User: One tyrosine on a target helix meets two neighbouring binder residues, packing against one and hydrogen-bonding to the other's backbone. The target is a ShKT domain-containing protein from Nippostrongylus brasiliensis, possibly a single domain of it.

Target sequence: MQFFVLAAFVFAYASAYPNNCYDTVGTTQCSLHKAKGHCQTEVDQMQRMCPWTCGYCDRTCGDELPTSQCQNVRKNNICGKPTEINYYKKYCAMSCFWCEYKKRCYDRLEAVPNLCANYKAQGECKKDPSYMLEVCAKTCGFC

Starting 63-residue minibinder: GYTDEEVNEMFQEYARRKGYEEAVILDKADFDPPYYEVGFRKKNGRYDVKIITLDELLAFLAQ

Structure prediction before any mutation:
């Protein structure tokens, strides 16, 4: 085994795909739904359940700089810095959550009153953007 | 079939057996079987969000 332990950790933590664009009900079920035409007739539901299989994911959006560098940009809260925002929209789109999705923009936890607004007021959009992208994407402005 | 209230009560029991504080049904996809998107509140106030089919729910509760 090579001593790329740090690089292996960085590579293991880096994902080329947006955090919430995957088939949440499994590829087998999604393939059955696609064969029935649901990617066209049940778009709202399939955007939640089978966005990968239906081709809704933007598979070309990612980090053009090394992902470890882009994750440091996000960790240091630089993604939205006014003087650099357009640069990071281009070169760190995935790590900075600038990727646009065809998926409907919403808060998964909207049924819990005021929760996403309270999370945002507590700074959670910046402290844990991966969780907030999953549960409060609209409130955090990730879409 | 089951009523929405019956399914909600089943998800509260599911949550209790799993050690969650509560369950909140966030969405329903009307497939056969139906799919439920459910938020499960943990002691720390955060939610785990899972997609669970009615068949999976019933199988779990039958244990």
């Amino acid at each position: 085994m090579q001593f790329f332990v740090l690089a292996a950790f960085v590579f293991a933590y880096a994902s080329a795909y947006p955090n919430n664009c995957y088939d949440t009900v499994g590829t087998t079920q999604c393939s059955l739904h696609k064969a029935k035409g649901h990617c066209q007739t049940e778009v709202d539901q399939m955007q939640r359940m089978c966005p990968w299989t239906c081709g809704y994911c933007d598979r070309t959006c990612g980090d053009e700089l090394p992902t470890s560098q882009c994750q440091n940009v996000r960790k240091n809260n630089i993604c939205g810095k006014p003087t650099e925002i357009n640069y990071y929209k281009k070169y760190c789109a995935m790590s900075c959550f600038w990727c646009e999705y065809k998926k409907r923009c919403y808060d998964r936890l909207e049924a819990v009153p005021n929760l996403c607004a309270n999370y945002k007021a507590q700074g959670e959009c910046k402290k844990d953007p991966s969780y907030m992208l999953e549960v409060c994407a609209k409130t955090c402005g990730f879409c | 079939g089951y009523t929405d209230e019956e399914v909600n009560e089943m998800f509260q029991e599911y949550a209790r057996r799993k050690g969650y504080e509560e369950a909140v049904i966030l969405d329903k996809a009307d497939f056969d079987p139906p799919y439920y998107e459910v938020g499960f509140r943990k002691k720390n106030g955060r939610y785990d969000v899972k997609i669970i089919t009615l068949d999976e729910l019933l199988a779990f509760l039958a244990q």

How are substitutions judged?

Model: Every structure and binding outcome here is computed, and none is measured. Each candidate is compared with the parent sequence, the best design up to that point. Substituted residues are the binder's, and the partners they touch are the target's.

User: What about isoleucine in place of Glu37, with leucine in place of Arg46?

Model: Glu37, on strand 2, forms a salt bridge with Arg108. Arg46, on strand 3, pairs with Glu124 and Asp128 and lies against that tyrosine, Tyr131. The candidate is predicted to impair binding. No reliable pose emerges, plausibly because neither hydrophobic replacement can form salt bridges.

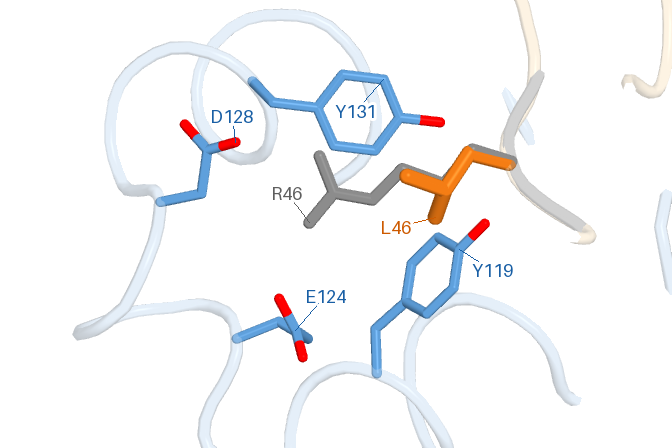
Leucine (orange) in place of Arg46 (gray), overlaid on the parent pose near target Glu124, Asp128 and Tyr131 (blue). Here and below, any dashes link polar atoms that lie close in one sampled model; the text counts only contacts that most of the models share.

User: Phenylalanine in place of Ile25, with glutamine in place of Tyr47?

Model: Ile25, on strand 1, grazes Ala111. Tyr47, on strand 3, rests on Leu109, Val112 and Leu115 and makes the backbone hydrogen bond to Tyr131. This pair is expected to hurt. The pose is uncertain; glutamine may cover that hydrophobic patch poorly, though either change could be responsible.

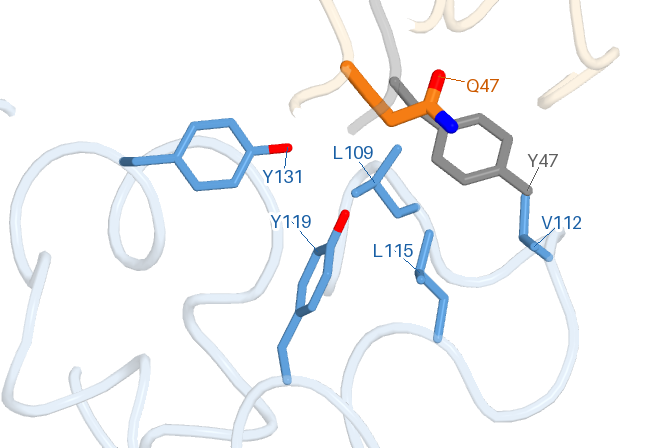
Glutamine in place of Tyr47, near target Leu109, Val112 and Leu115.

User: Tyrosine in place of Leu26, with phenylalanine in place of Arg46?

Model: Leu26, on strand 1, touches Leu109, while Arg46 holds the two acids. The combination is predicted to be harmful. It has no dependable placement, perhaps through lost charge, added bulk or both.

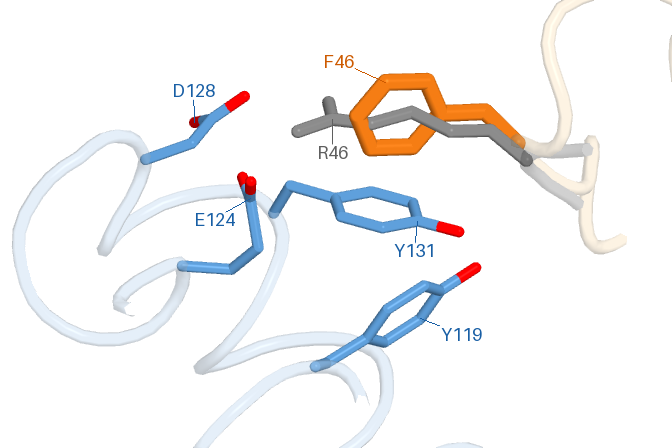
Phenylalanine in place of Arg46, overlaid on the parent pose near target Glu124 and Asp128.

User: Serine in place of Tyr47, alone?

Model: Tyr47 covers Leu109, Val112 and Leu115, and this substitution is predicted to impair binding. The model finds no convincing pose. Serine keeps a hydroxyl but lacks the ring, suggesting that the large nonpolar surface matters.

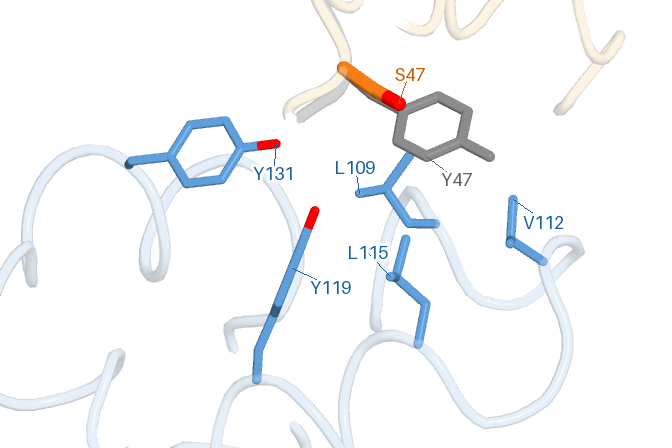
Serine in place of Tyr47, overlaid on the parent pose near target Leu109, Val112 and Leu115.

User: Glutamate in place of Lys28?

Model: Lys28, on strand 1, only brushes Gln45. Reversing its charge is predicted to be harmless, without gain, so the parent sequence stays. Glutamate finds no lasting partner, as expected at the edge of an interface.

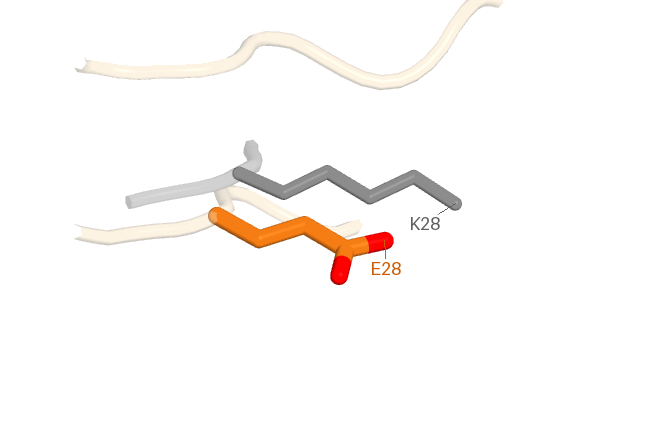
Glutamate in place of Lys28, with no target residue close enough to draw.

User: Tryptophan in place of Leu26, with histidine in place of Arg46?

Model: The originals contact Leu109 and the Glu124–Asp128 pair, respectively. Replacing them is expected to hurt. The pose is again unresolved. Histidine is short and mostly neutral, and tryptophan may crowd its site, but their effects cannot be separated.

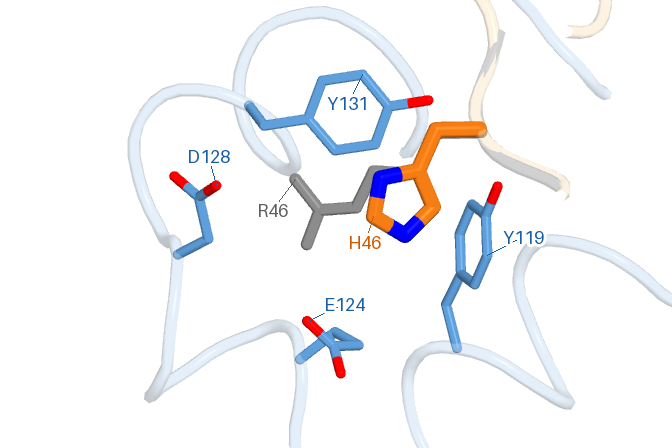
Histidine in place of Arg46, overlaid on the parent pose near target Glu124 and Asp128.

User: Tyrosine in place of Arg46, with asparagine in place of Tyr47?

Model: These neighbours serve the acid pair and the hydrophobic patch, and both contact Tyr131. The candidate is predicted to impair binding. No trustworthy pose results, probably because both the charge and the ring at 47 are gone.

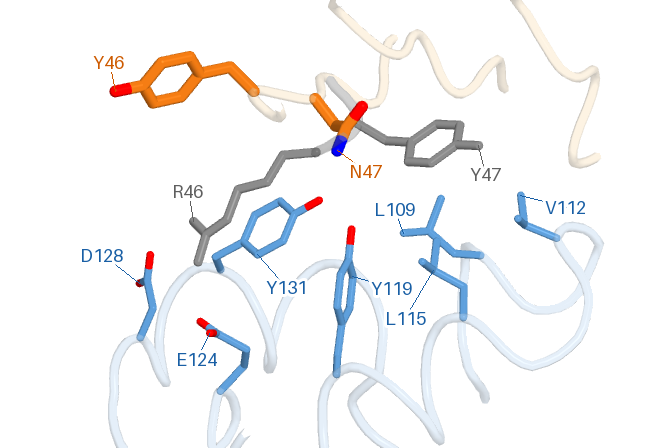
Tyrosine in place of Arg46 and asparagine in place of Tyr47, overlaid on the parent pose near target Leu115, Asp128 and Tyr131.

User: Asparagine in place of Asp30, with valine in place of Ile51?

Model: Asp30, in a loop, has no regular partner; Ile51, on strand 3, touches Val25. Predicted binding is essentially unchanged, and neither is kept. Asparagine skims Gln45 and valine still reaches Val25, so the lost methyl group seems dispensable.

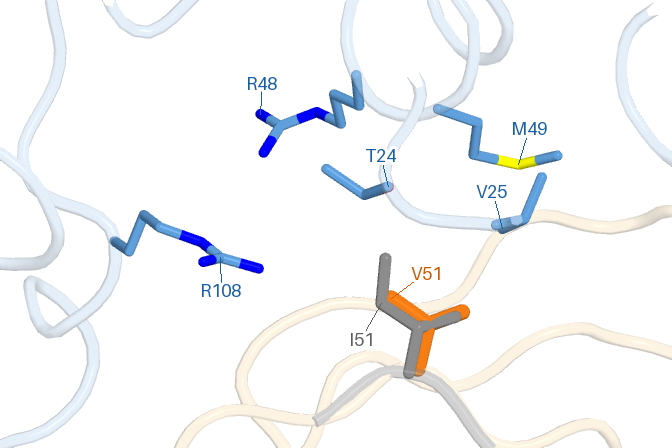
Valine in place of Ile51, near target Val25, Arg48 and Met49.

User: Phenylalanine in place of Tyr35?

Model: Tyr35, on strand 2, sits against Val25 and hydrogen-bonds to Gln29. The substitution is predicted to be harmless but no better, so tyrosine stays. Phenylalanine touches Val25 and the target's Met49, and that packing may offset the missing hydrogen bond.

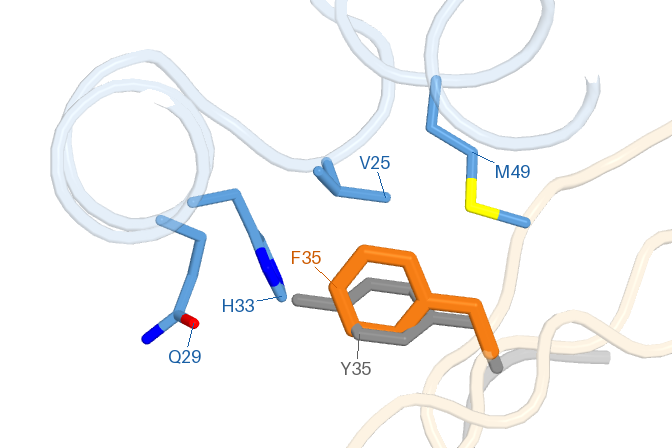
Phenylalanine in place of Tyr35, near target Val25, Gln29 and Met49.

User: Lysine in place of Arg46?

Model: Arg46 bridges Glu124 and Asp128 beside Tyr131. Lysine is predicted to improve binding and joins the parent sequence. It keeps all three contacts, while the binder's Tyr47 loses Val112. This fits a need for positive charge, although the contacts do not explain lysine's advantage.

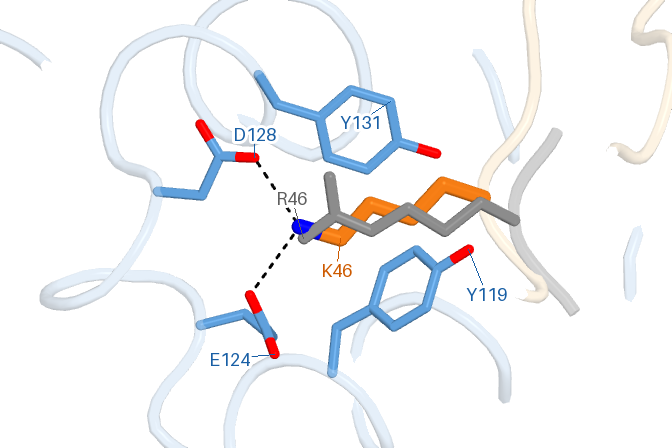
Lysine in place of Arg46, near target Glu124, Asp128 and Tyr131.

User: Methionine in place of Ile25, and methionine in place of Val49?

Model: Ile25 hardly reaches Ala111, and Val49, on strand 3, leans on Arg108. Together the substitutions are expected to help, and both carry forward. Position 25 now has no stable contact, whereas position 49 reaches Arg108, Leu109, Glu134 and Val135. The longer, flexible chain there is the likelier contributor, but it is not tested alone.

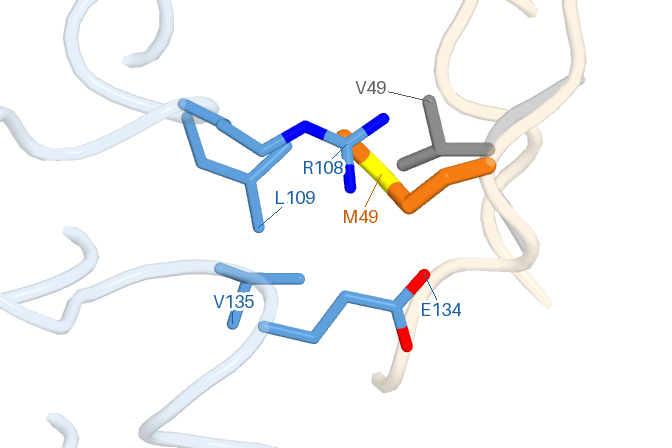
Methionine in place of Val49, near target Arg108, Leu109, Glu134 and Val135.

User: Tyrosine in place of Asp27, with serine in place of Thr53?

Model: Asp27, on strand 1, forms a salt bridge with Arg48; Thr53, on strand 3, has no consistent partner. The pair is predicted to be helpful and enters the parent sequence. Tyrosine lies against Asp44, Gln45 and Arg48 and hydrogen-bonds to the Gln45 backbone. Serine stays free, and the binder's Phe31 trades His38 and Glu42 for Val25. Broader packing or less negative charge near Asp44 may contribute, though neither substitution is isolated.

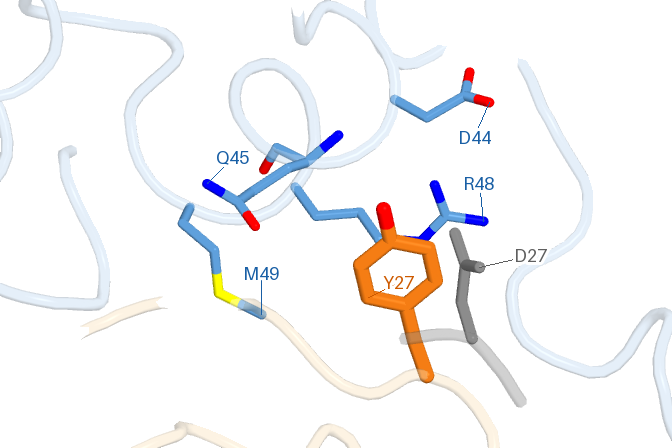
Tyrosine in place of Asp27, near target Asp44, Gln45 and Arg48.

User: Glutamate in place of Leu26?

Model: Leu26 makes a hydrophobic contact with Leu109. This change is predicted to impair binding severely. The pose shifts, glutamate lands beside Glu110, and the binder's Tyr27 loses Asp44 and Gln45. Charge repulsion probably compounds the lost packing.

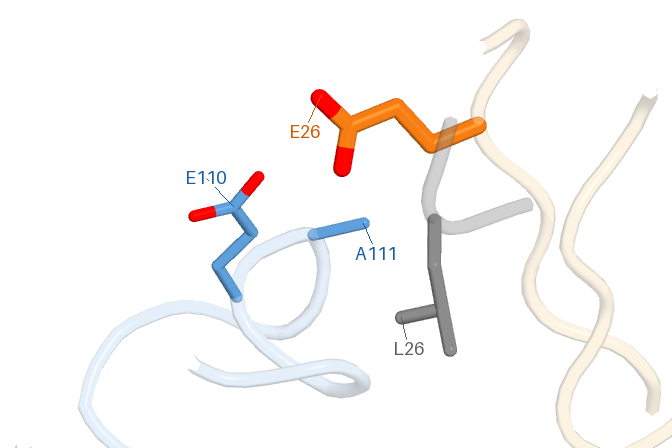
Glutamate in place of Leu26, with the parent binder overlaid on the new pose near target Glu110 and Ala111.

User: Tyrosine in place of Phe31?

Model: Phe31, in a loop, nestles among the target's Val25, Gln29, His33, Gln45, Met49 and Cys50. The added hydroxyl is expected to hurt. Tyrosine keeps only His33, Gln45 and Met49, suggesting that a polar tip fits this pocket badly.

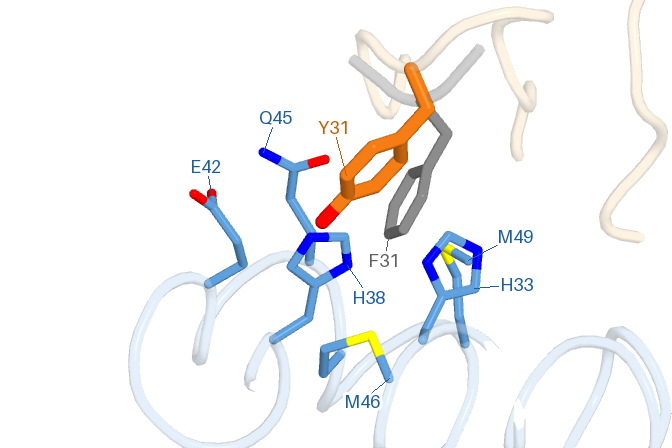
Tyrosine in place of Phe31, with the parent binder overlaid on the new pose near target His33, Gln45 and Met49.

User: And threonine in place of Phe31?

Model: Phe31 fills that same pocket, and threonine is predicted to be harmful. It touches only His33, and the binder's Tyr27 and Asp30 lose their hydrogen bonds to Gln45. It is probably too small and polar to substitute for the ring.

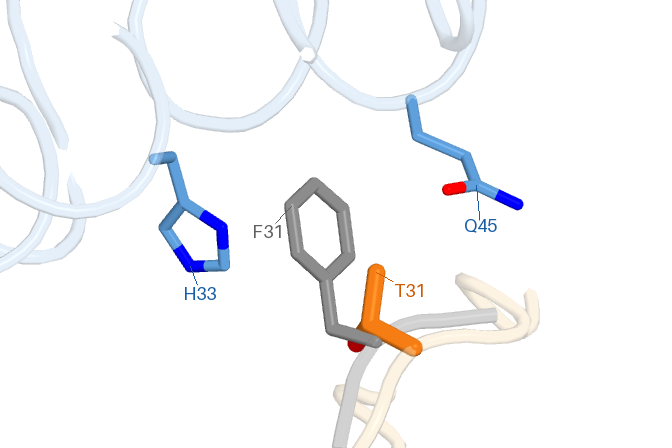
Threonine in place of Phe31, with the parent binder overlaid on the new pose near target His33 and Gln45.

User: Lysine in place of Tyr27?

Model: Tyr27 rests on Asp44, Gln45 and Arg48, with a hydrogen bond to the Gln45 backbone. Lysine is predicted to improve binding greatly and is kept. It forms a salt bridge with Glu42, while the binder's Asp30 moves its backbone hydrogen bond from Gln45 to His33. The progression from negative to neutral to positive suggests that Glu42 and Asp44 matter more here than Arg48.

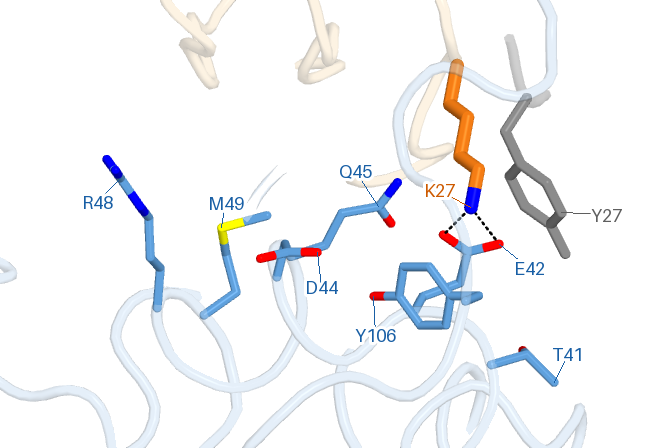
Lysine in place of Tyr27, near target Glu42, Asp44 and Arg48.

User: Aspartate in place of Glu37?

Model: Glu37 now pairs with Arg108 and hydrogen-bonds to Gln45, while sitting near the like charges of Glu42 and Asp44. Shortening it is expected to hurt. Aspartate retains only the Arg108 bridge. Although other binder residues gain contacts with Arg48, the lost reach to Gln45 may outweigh those gains and any relief from repulsion.

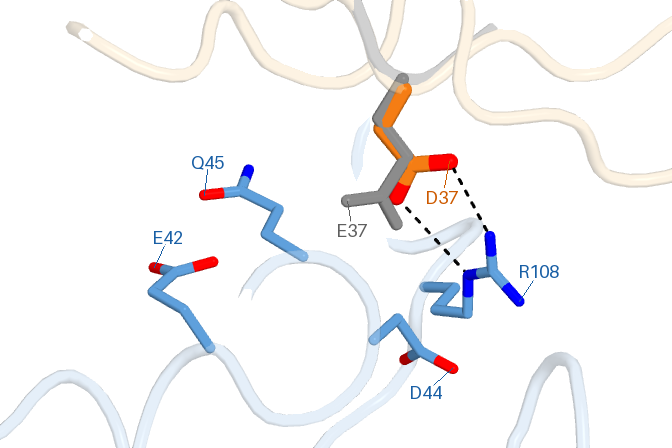
Aspartate in place of Glu37, near target Glu42, Asp44, Gln45 and Arg108.

User: Which design comes out best overall?

Model: The one carrying Met25, Lys27, Lys46, Met49 and Ser53. Its modelled interface is confident, and it is predicted to bind far better than the start.

Final sequence: GYTDEEVNEMFQEYARRKGYEEAVMLKKADFDPPYYEVGFRKKNGKYDMKIISLDELLAFLAQ

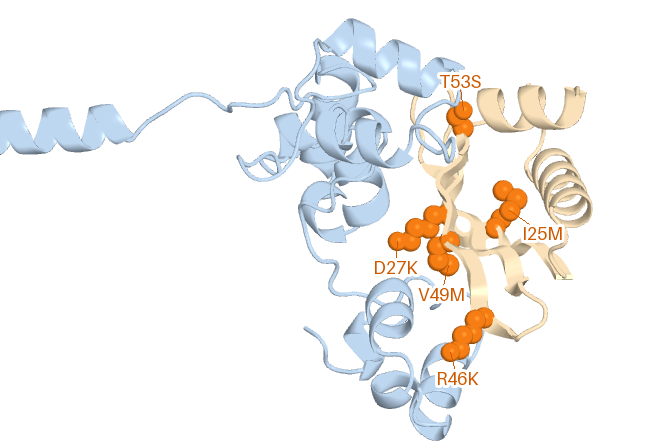
The final complex, with the target pale blue, the binder pale orange and side chains that differ from the start as orange spheres.

User: What does this target want from a binder?

Model: The predictions favor lysine at binder position 27 for Glu42, lysine at 46 for Glu124 and Asp128, and glutamate at 37 for Arg108 and Gln45. Between and around these charges they favor hydrophobic packing: leucine at 26 against Leu109, phenylalanine in the pocket at 31, tyrosine at 47 over Leu109 and Leu115, and probably methionine at 49. Positions 28, 30 and 51 tolerate the changes tried, and 35 accepts phenylalanine or tyrosine.

They argue against an acid at 26, polar groups at 31, a shorter acid at 37 and small polar residues at 47. Losing the positive charge at 46 also looks unfavorable, though that evidence comes only from paired substitutions.